The target is an ArsR family transcriptional regulator from a Nitrospirota bacterium.

Target sequence: MTIEEKIRMTARCLKALAHPTRLQIVAVLADKEMSVQQMTQSLNLSQSSMSQHLNLLKDRNALHSRREGSQVFYRVRDKKILKLIDLMHEIFGSPKR

Starting minibinder sequence: MDEEILEAVEAFVNAYERWYEEELRKAGKLDAEIERKMNELAEKATKELLEFIFEEFLGDEDQ

A model of the two together, with the target as the first chain:
């Protein structure tokens, strides 16, 4: 993969993450794998809104999904994405101890 | 590298700041001084995130 392709893919992923609701989705997922139903209940979003966010995040390579029977499960595709969120938290949140 | 990655980094930092401010507002911890400090931190966050992206996401080109 060329550096130009990496830049484009990374930029698309970051833009998909550039939304408060989608950041919340990633934060709730963390290192876990969750069904759409579990995420909808955890985030108190409508199922249609949740599906739209998840599809965008998947299409931009932020999340990975797999189907198991009638359920679809999602996980963060690359743990580097979680490190992005951790970095922002370090800067904005300033640890107390 | 180019404007595309910088634009994406800036968008991410701005969205994170909005998300974090809303969490502070819900907790009753947001005021004008904190908002000003967070806006000042956004510039630092942009620089640090850009460096992180080049190191971790784009750095697999290897030296």
């Amino acid at each position: 993969m060329t550096i130009e392709e990496k830049i484009r893919m990374t930029a698309r992923c970051l833009k998909a993450l550039a939304h408060p609701t989608r950041l919340q989705i990633v934060a709730v997922l963390a290192d876990k794998e969750m069904s759409v139903q579990q995420m909808t209940q955890s985030l108190n979003l409508s199922q249609s809104s949740m599906s739209q966010h998840l599809n965008l995040l998947k299409d931009r390579n932020a999340l990975h999904s797999r189907r198991e029977g009638s359920q679809v499960f999602y996980r963060v595709r690359d743990k580097k994405i979680l490190k992005l969120i951790d970095l922002m938290h370090e800067i904005f949140g300033s640890p107390k101890r | 590298m180019d404007e595309e990655i910088l634009e994406a980094v800036e968008a991410f930092v701005n969205a994170y700041e909005r998300w974090y401010e809303e969490e502070l507002r819900k907790a009753g911890k947001l005021d004008a001084e904190i908002e000003r400090k967070m806006n000042e931190l956004a510039e630092k966050a942009t620089k640090e995130l850009l460096e992180f992206i080049f190191e971790e996401f784009l750095g697999d080109e290897d030296q």

All structures and binding effects here are computed predictions, not measurements, and may be mistaken.

In the starting binder, M1 touches target I7, Y20 touches target F92, and L49 lies against target L84 and M88. Is combining M1F, Y20F and L49M harmful or helpful to the complex?

Prediction: Neither; roughly neutral. The old partners remain, while F20 adds target G93 and M49 adds target L14. Binder F12 loses that same L14, so packing may simply be redistributed. The starting design remains the current lead, which only an improvement replaces.

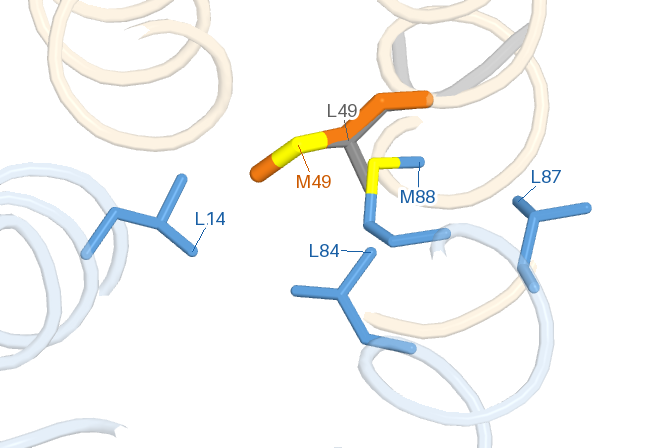
L49M near target L14, L84, L87 and M88, with the old side chain gray, the new one orange and target residues blue. These views use one predicted model apiece and draw its polar contacts as dashes; a bond that most other predictions lack is treated as absent in the text.

A8, in the binder's first helix, nestles against target A11, L14 and K15. Relative to the current lead, is the A8F design a tighter or a looser binder?

Prediction: Much looser. F8 meets the same residues, but binder L49 loses target M88 and binder I53 loses target T10. The ring probably needs more room than this site offers, disturbing the neighboring helix.

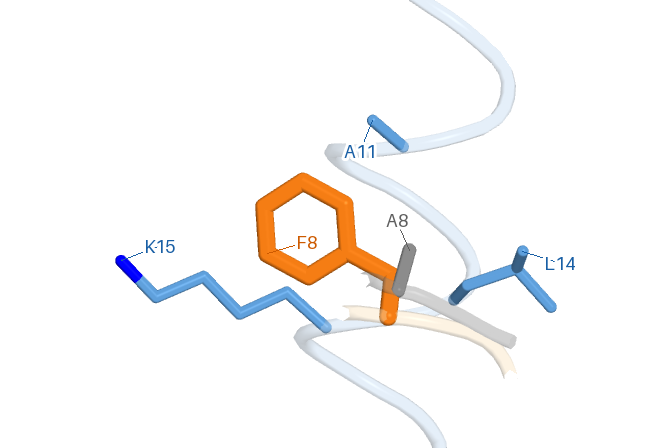
A8F beside target A11, L14 and K15.

Along the first helix, binder E4 touches target R8 and A11, A8 meets target A11, L14 and K15, and R18 grazes target P20. Tighter or looser binding after E4L, A8N and R18Y?

Prediction: Neither, really. Y18 settles against target P20, while L4 loses target R8 and N8 loses target K15. Position 8 seems to accommodate asparagine more easily than phenylalanine, though the other substitutions could mask a cost.

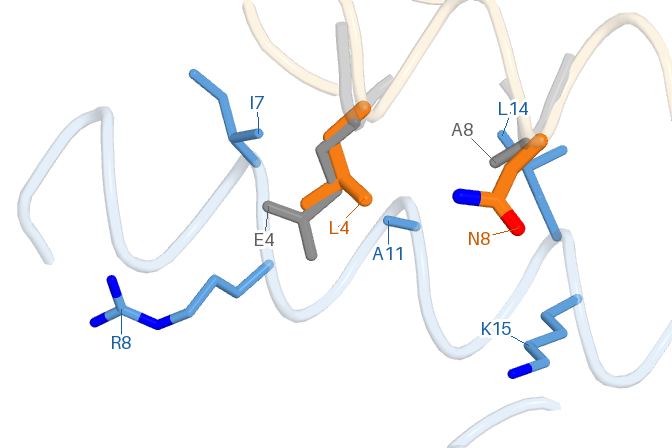
A8N and E4L with target I7, R8, A11, L14 and K15.

Binder A15, in the first helix, sits against target A18 and H19. Claim: the A15L design and the current lead bind about equally. True or false?

Prediction: False; the new design binds worse. L15 extends to target P20 and L23, but binder W19 loses its packing with target Q24 and A27, and binder Y16 loses its hydrogen bond to the target H89 backbone. Leucine likely crowds these aromatic neighbors.

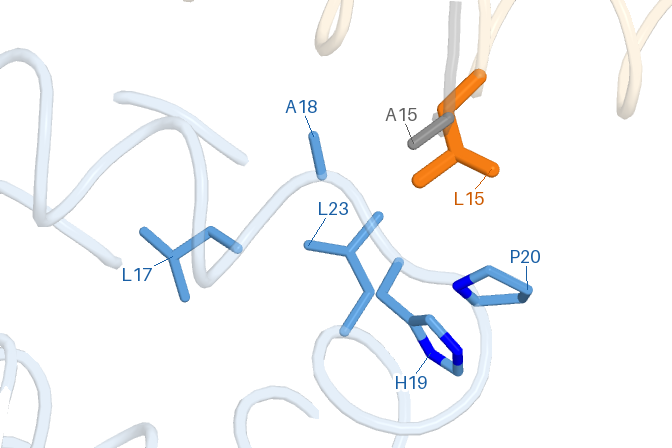
A15L among target L17, A18, H19, P20 and L23.

Binder R18 only brushes target P20. Could R18I boost affinity?

Prediction: No, binding likely stays level. I18 rests more fully on the proline, and no other contacts change. This nonpolar contact may be too peripheral to matter.

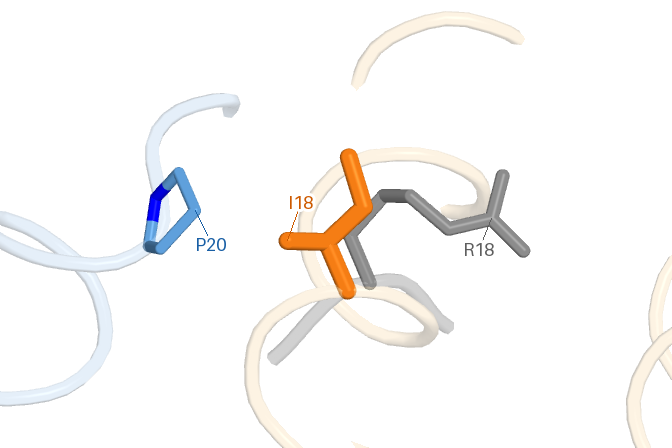
R18I next to target P20.

In the first helix, binder F12 lies among target L14, L17, L23, I85 and M88, and V13 touches target F92. Binder W19 covers target P20, L23, Q24 and A27, hydrogen bonding to Q24. Would you keep or drop a design with F12W, V13F and W19L?

Prediction: Drop it; binding suffers badly. The binder cannot be placed reliably, so its new contacts are unknown. Crowding at 12 and 13 or lost coverage at 19 could be responsible.

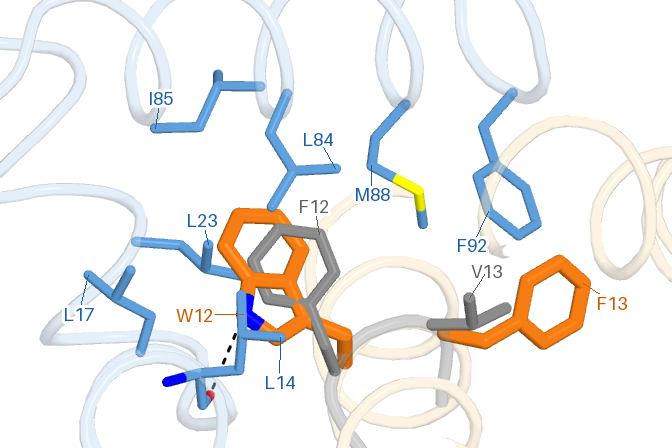
F12W and V13F with target L14, L17, L23, L84, I85, M88 and F92.

E48, in the binder's second helix, leans on target I91. Is E48G harmful or helpful to the complex?

Prediction: Neither; roughly neutral. G48 gives up that contact and only skims target L87, while binder Y16 gains a hydrogen bond and packing with target H89. The glutamate side chain appears dispensable.

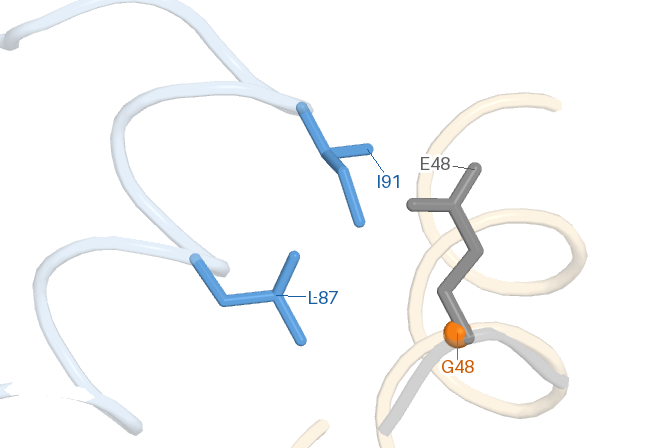
E48G near target L87 and I91.

Binder Y16 touches target L23, M88 and F92 and hydrogen bonds to the target H89 backbone. Binder W19 spans target P20, L23, Q24 and A27, and Y20 meets target F92. Relative to the current lead, does a design with Y16I, W19Y and Y20S bind more tightly or more loosely?

Prediction: Far more loosely. I16 keeps the nonpolar partners but loses the hydrogen bond, Y19 retains only packing with target Q24, and S20 hardly reaches target F92. Shrinking these aromatics together probably strips away both surface coverage and polar anchoring.

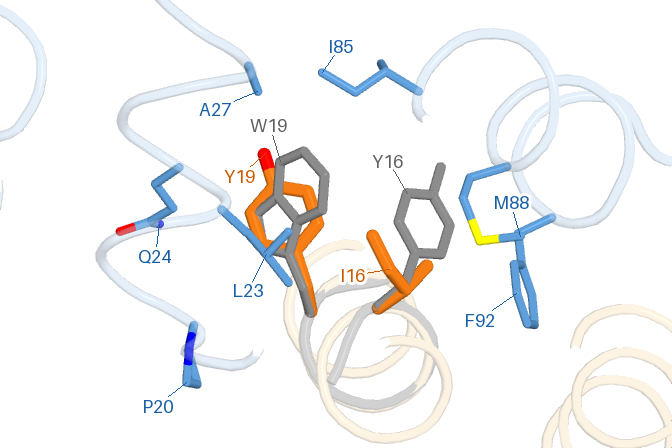
Y16I and W19Y with target P20, L23, Q24, A27, I85, M88 and F92.

Binder A11 grazes target A18, W19 covers the target patch around L23 and Q24, and F57, in the second helix, contacts target T10, K80 and L84. Tighter or looser binding after A11M, W19R and F57K?

Prediction: Looser. M11 reaches target K15, which also gains a salt bridge with binder E7, but R19 and K57 make only glancing contacts. Flexible, charged side chains seem poor replacements for broad rings here.

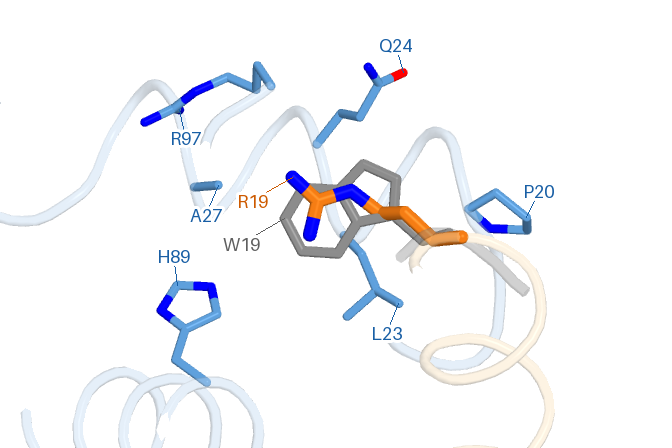
W19R with target P20, L23, Q24, A27, H89 and R97.

Binder F12 occupies the pocket of target L14, L17, L23, I85 and M88. In the second helix, L41 touches target I91 and F92, and F52 touches target K83, L84 and L87. Claim: a design with F12L, L41A and F52D binds about as well as the current lead. True or false?

Prediction: True, about equally. L12 contacts target L17, A18 and M88, A41 keeps its partners, and D52 retains target L87. Leucine plausibly preserves enough hydrophobic filling, though the contacts do not explain why the losses cost so little.

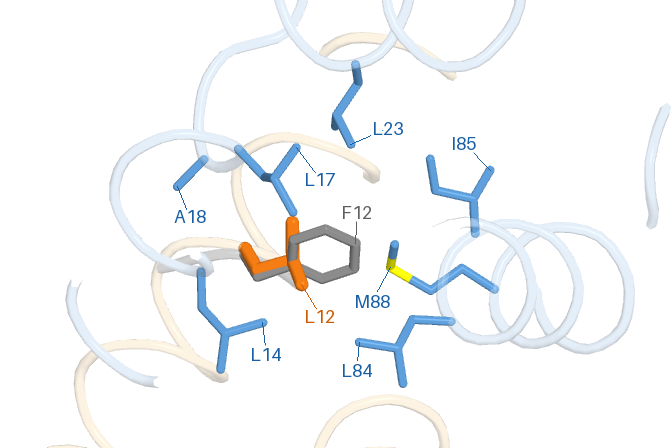
F12L among target L14, L17, A18, L23, L84, I85 and M88.

Binder M38 and E48, in the second helix, touch target F92 and I91 respectively, and E61 in the tail touches target I3. Could M38T, E48Q and E61A boost affinity?

Prediction: No, binding likely stays level. T38 and Q48 keep the same partners, while A61 merely brushes target K6. These positions seem undemanding about side-chain chemistry.

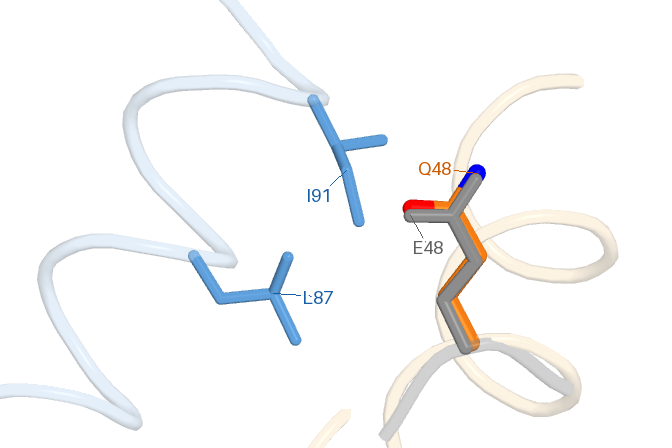
E48Q beside target L87 and I91.

In the first helix, binder I5 meets target T10 and A11, V9 skims target L14, and F12 fills the pocket around target L17 and M88. Would you keep or drop a design with I5V, V9I and F12N?

Prediction: Drop it; binding suffers greatly. No dependable bound arrangement emerges. Putting polar asparagine into a hydrophobic pocket is the likeliest cause, since the other substitutions are conservative, but its effect is not isolated.

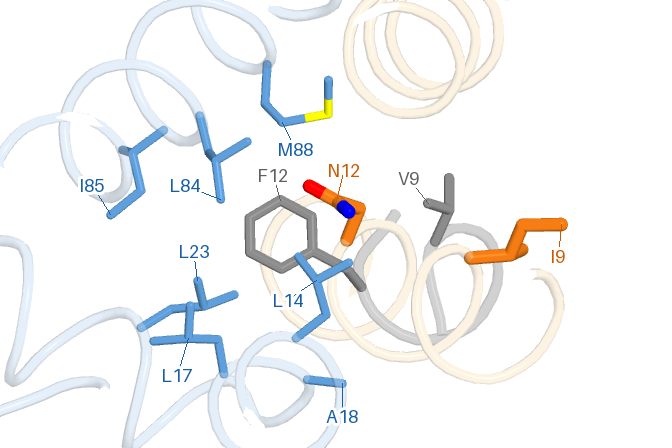
F12N and V9I, laid onto the earlier design's pose, with target L14, L17, A18, L23, L84, I85 and M88.

Binder L49, in the second helix, presses against target L84 and M88. Is L49A harmful or helpful to the complex?

Prediction: Helpful. A49 keeps only target M88, binder Y20 gains target H89, and binder F57 loses target L84. A smaller side chain may let the helix seat more comfortably, although the contacts alone do not establish this. The L49A design becomes the current lead.

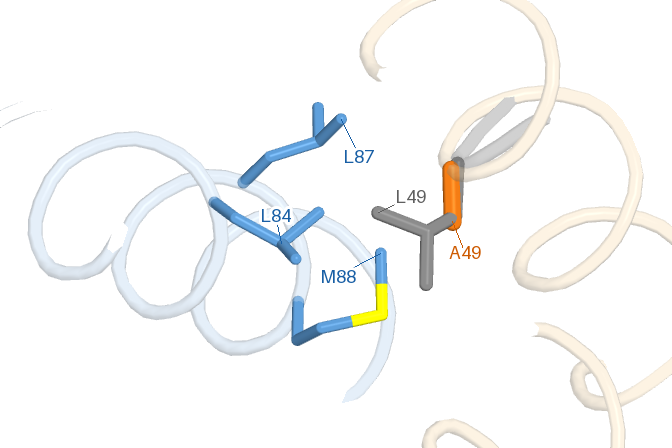
L49A with target L84, L87 and M88.

One turn along, binder I53 touches target T10 and L14. Relative to the current lead, is the I53F design a tighter or a looser binder?

Prediction: Looser. F53 trades target L14 for I7, while binder I5 loses target T10 and binder A49 loses target M88. The ring probably fits poorly in isoleucine's space and unsettles nearby packing.

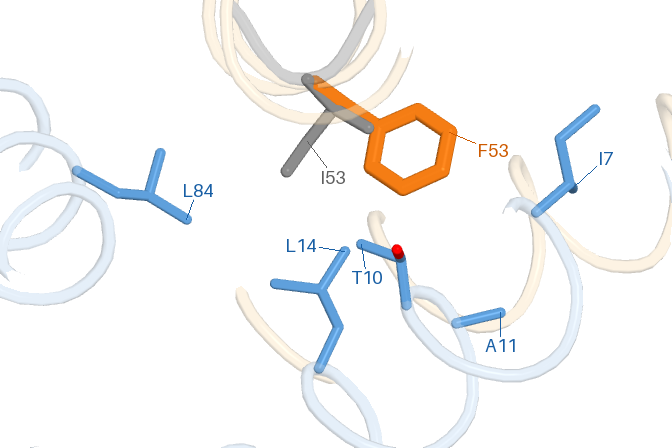
I53F near target I7, T10, A11, L14 and L84.

In the second helix, binder L41 rests on target I91 and F92, A42 grazes target F92, and E48 meets target I91. Tighter or looser binding after L41R, A42I and E48D?

Prediction: Neither, really. R41 keeps its partners and hydrogen bonds to the target I91 backbone, I42 lies against target F92, and D48 still touches target I91. The new bond may do little more than replace one with water.

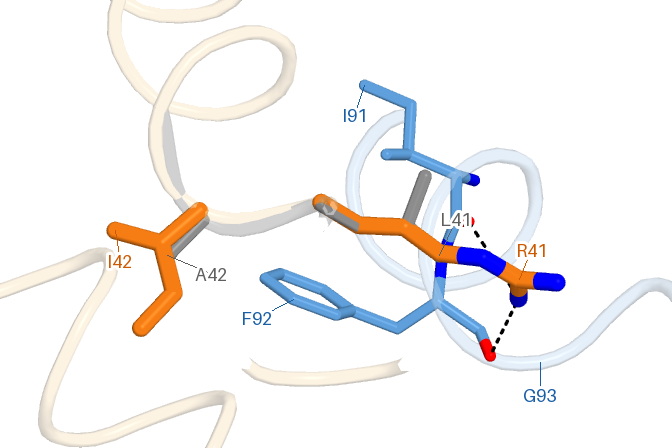
L41R and A42I beside target I91, F92 and G93.

Binder A42 makes only faint contact with target F92. Claim: the A42K design and the current lead bind about equally. True or false?

Prediction: True, about equally. K42 likewise just skims target F92. Its charged tip can probably stay in solvent, clear of the interface.

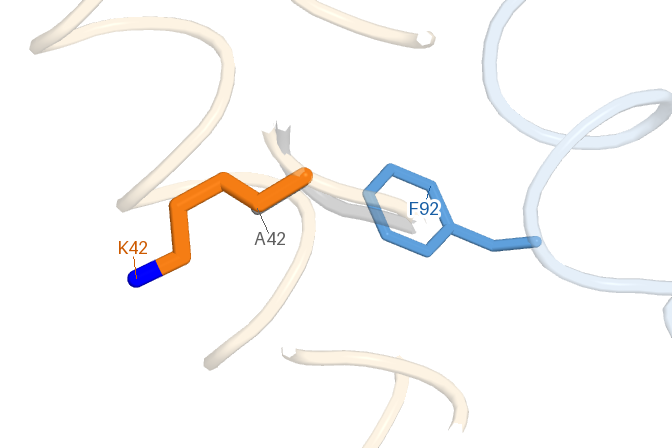
A42K next to target F92.

Binder A8 sits against target A11, L14 and K15, R18 brushes target P20, and F57 now touches target T10, K80 and I81. Could A8M, R18D and F57M boost affinity?

Prediction: No, they likely reduce it. M8 and D18 keep the same neighbors, but M57 holds only target K80, and binder I53 loses target T10, as it does with A8F. Both added bulk at 8 and the missing ring at 57 may contribute.

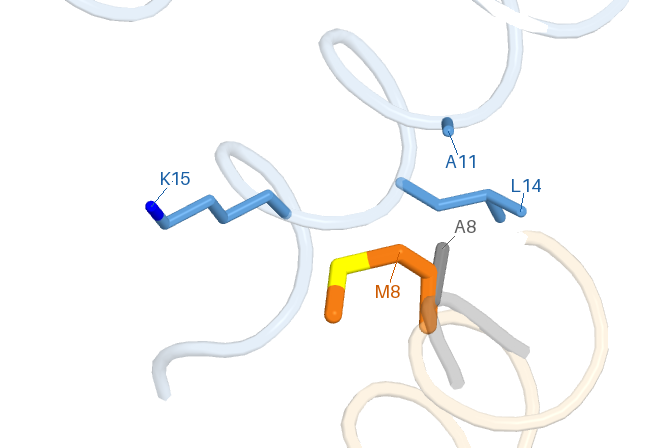
A8M beside target A11, L14 and K15.

In the current lead, E4 touches target A11, Y20 touches target H89, F92 and G93, and M38 touches target F92. Would you keep or drop a design with E4L, Y20M and M38L?

Prediction: Keep it; binding improves. L4 contacts target R8 as well as A11, and binder M1 gains target E4 and I7. However, M20 and L38 scarcely reach target F92, and binder W19 loses its hydrogen bond to target Q24. Better nonpolar packing near the binder's N-terminus may outweigh these losses, but E4L also appears in an earlier neutral design and cannot take sole credit. All three substitutions join the current lead.

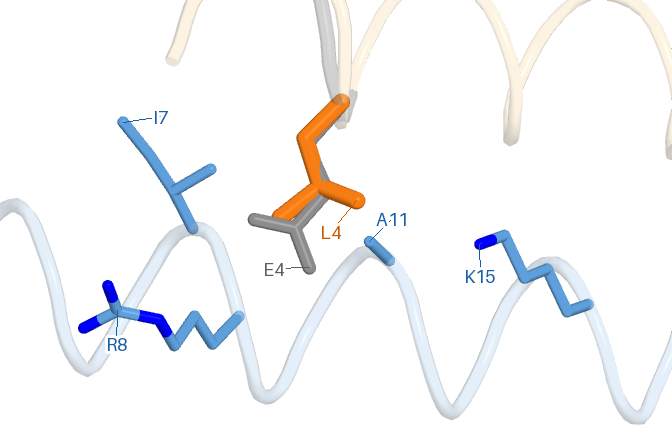
E4L with target I7, R8, A11 and K15.

Binder Y16 contacts target L23, M88, H89 and F92, hydrogen bonding to the H89 backbone. Binder F52 meets target K83, L84 and L87, and L58 meets target K6 and I7. Is combining Y16F, F52E and L58Q harmful or helpful to the complex?

Prediction: Very harmful. F16 only grazes target A18, E52 and Q58 make no lasting contact, and binder I53 and F57 also lose packing. Removing the tyrosine hydroxyl while making two hydrophobic positions polar may dislodge both helices.

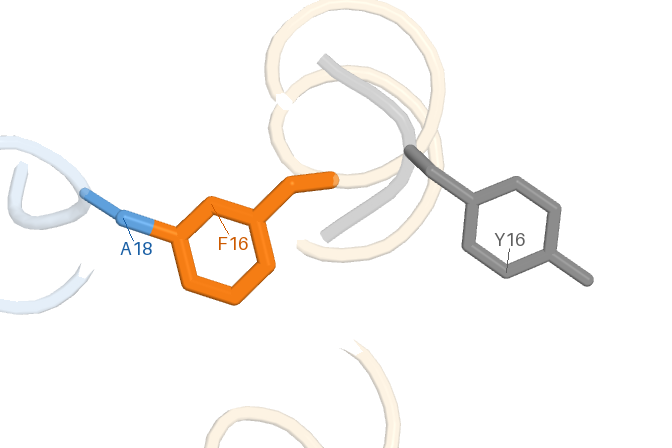
Y16F near target A18, with the old binder laid onto the new pose.

Which design is best overall?

Prediction: The one carrying E4L, Y20M, M38L and L49A. It is expected to bind far better than the starting design, and its interface is modelled with confidence.

Final sequence: MDELILEAVEAFVNAYERWMEEELRKAGKLDAEIERKLNELAEKATKEALEFIFEEFLGDEDQ

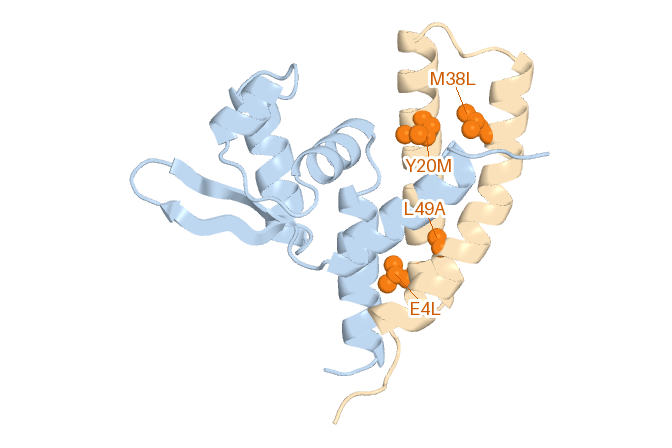
The final complex, with the target pale blue, the binder pale orange and side chains that differ from the start as orange spheres.

What does this target want from a binder?

The predictions favor two helices presenting a closely fitted, mostly hydrophobic face. On the first, binder position 12 suits phenylalanine, or perhaps leucine, against target L17 and M88. Binder Y16 combines packing with a hydrogen bond to the target H89 backbone, and W19 spreads over target P20, L23, Q24 and A27. On the second, binder I53 fits against target T10 and L14, and F57 spans target T10, K80 and I81. The support for positions 12, 16, 19 and 57 comes from combined substitutions.

Between these larger side chains, the predictions favor alanine at binder positions 8, 15 and 49. They also favor L4, M20 and L38 as a set, while positions 18, 41, 42 and 48 tolerate varied chemistry. They argue against extra bulk at 8, 15 and 53, a polar residue at 12, and smaller or charged replacements for the rings at 16, 19 and 57.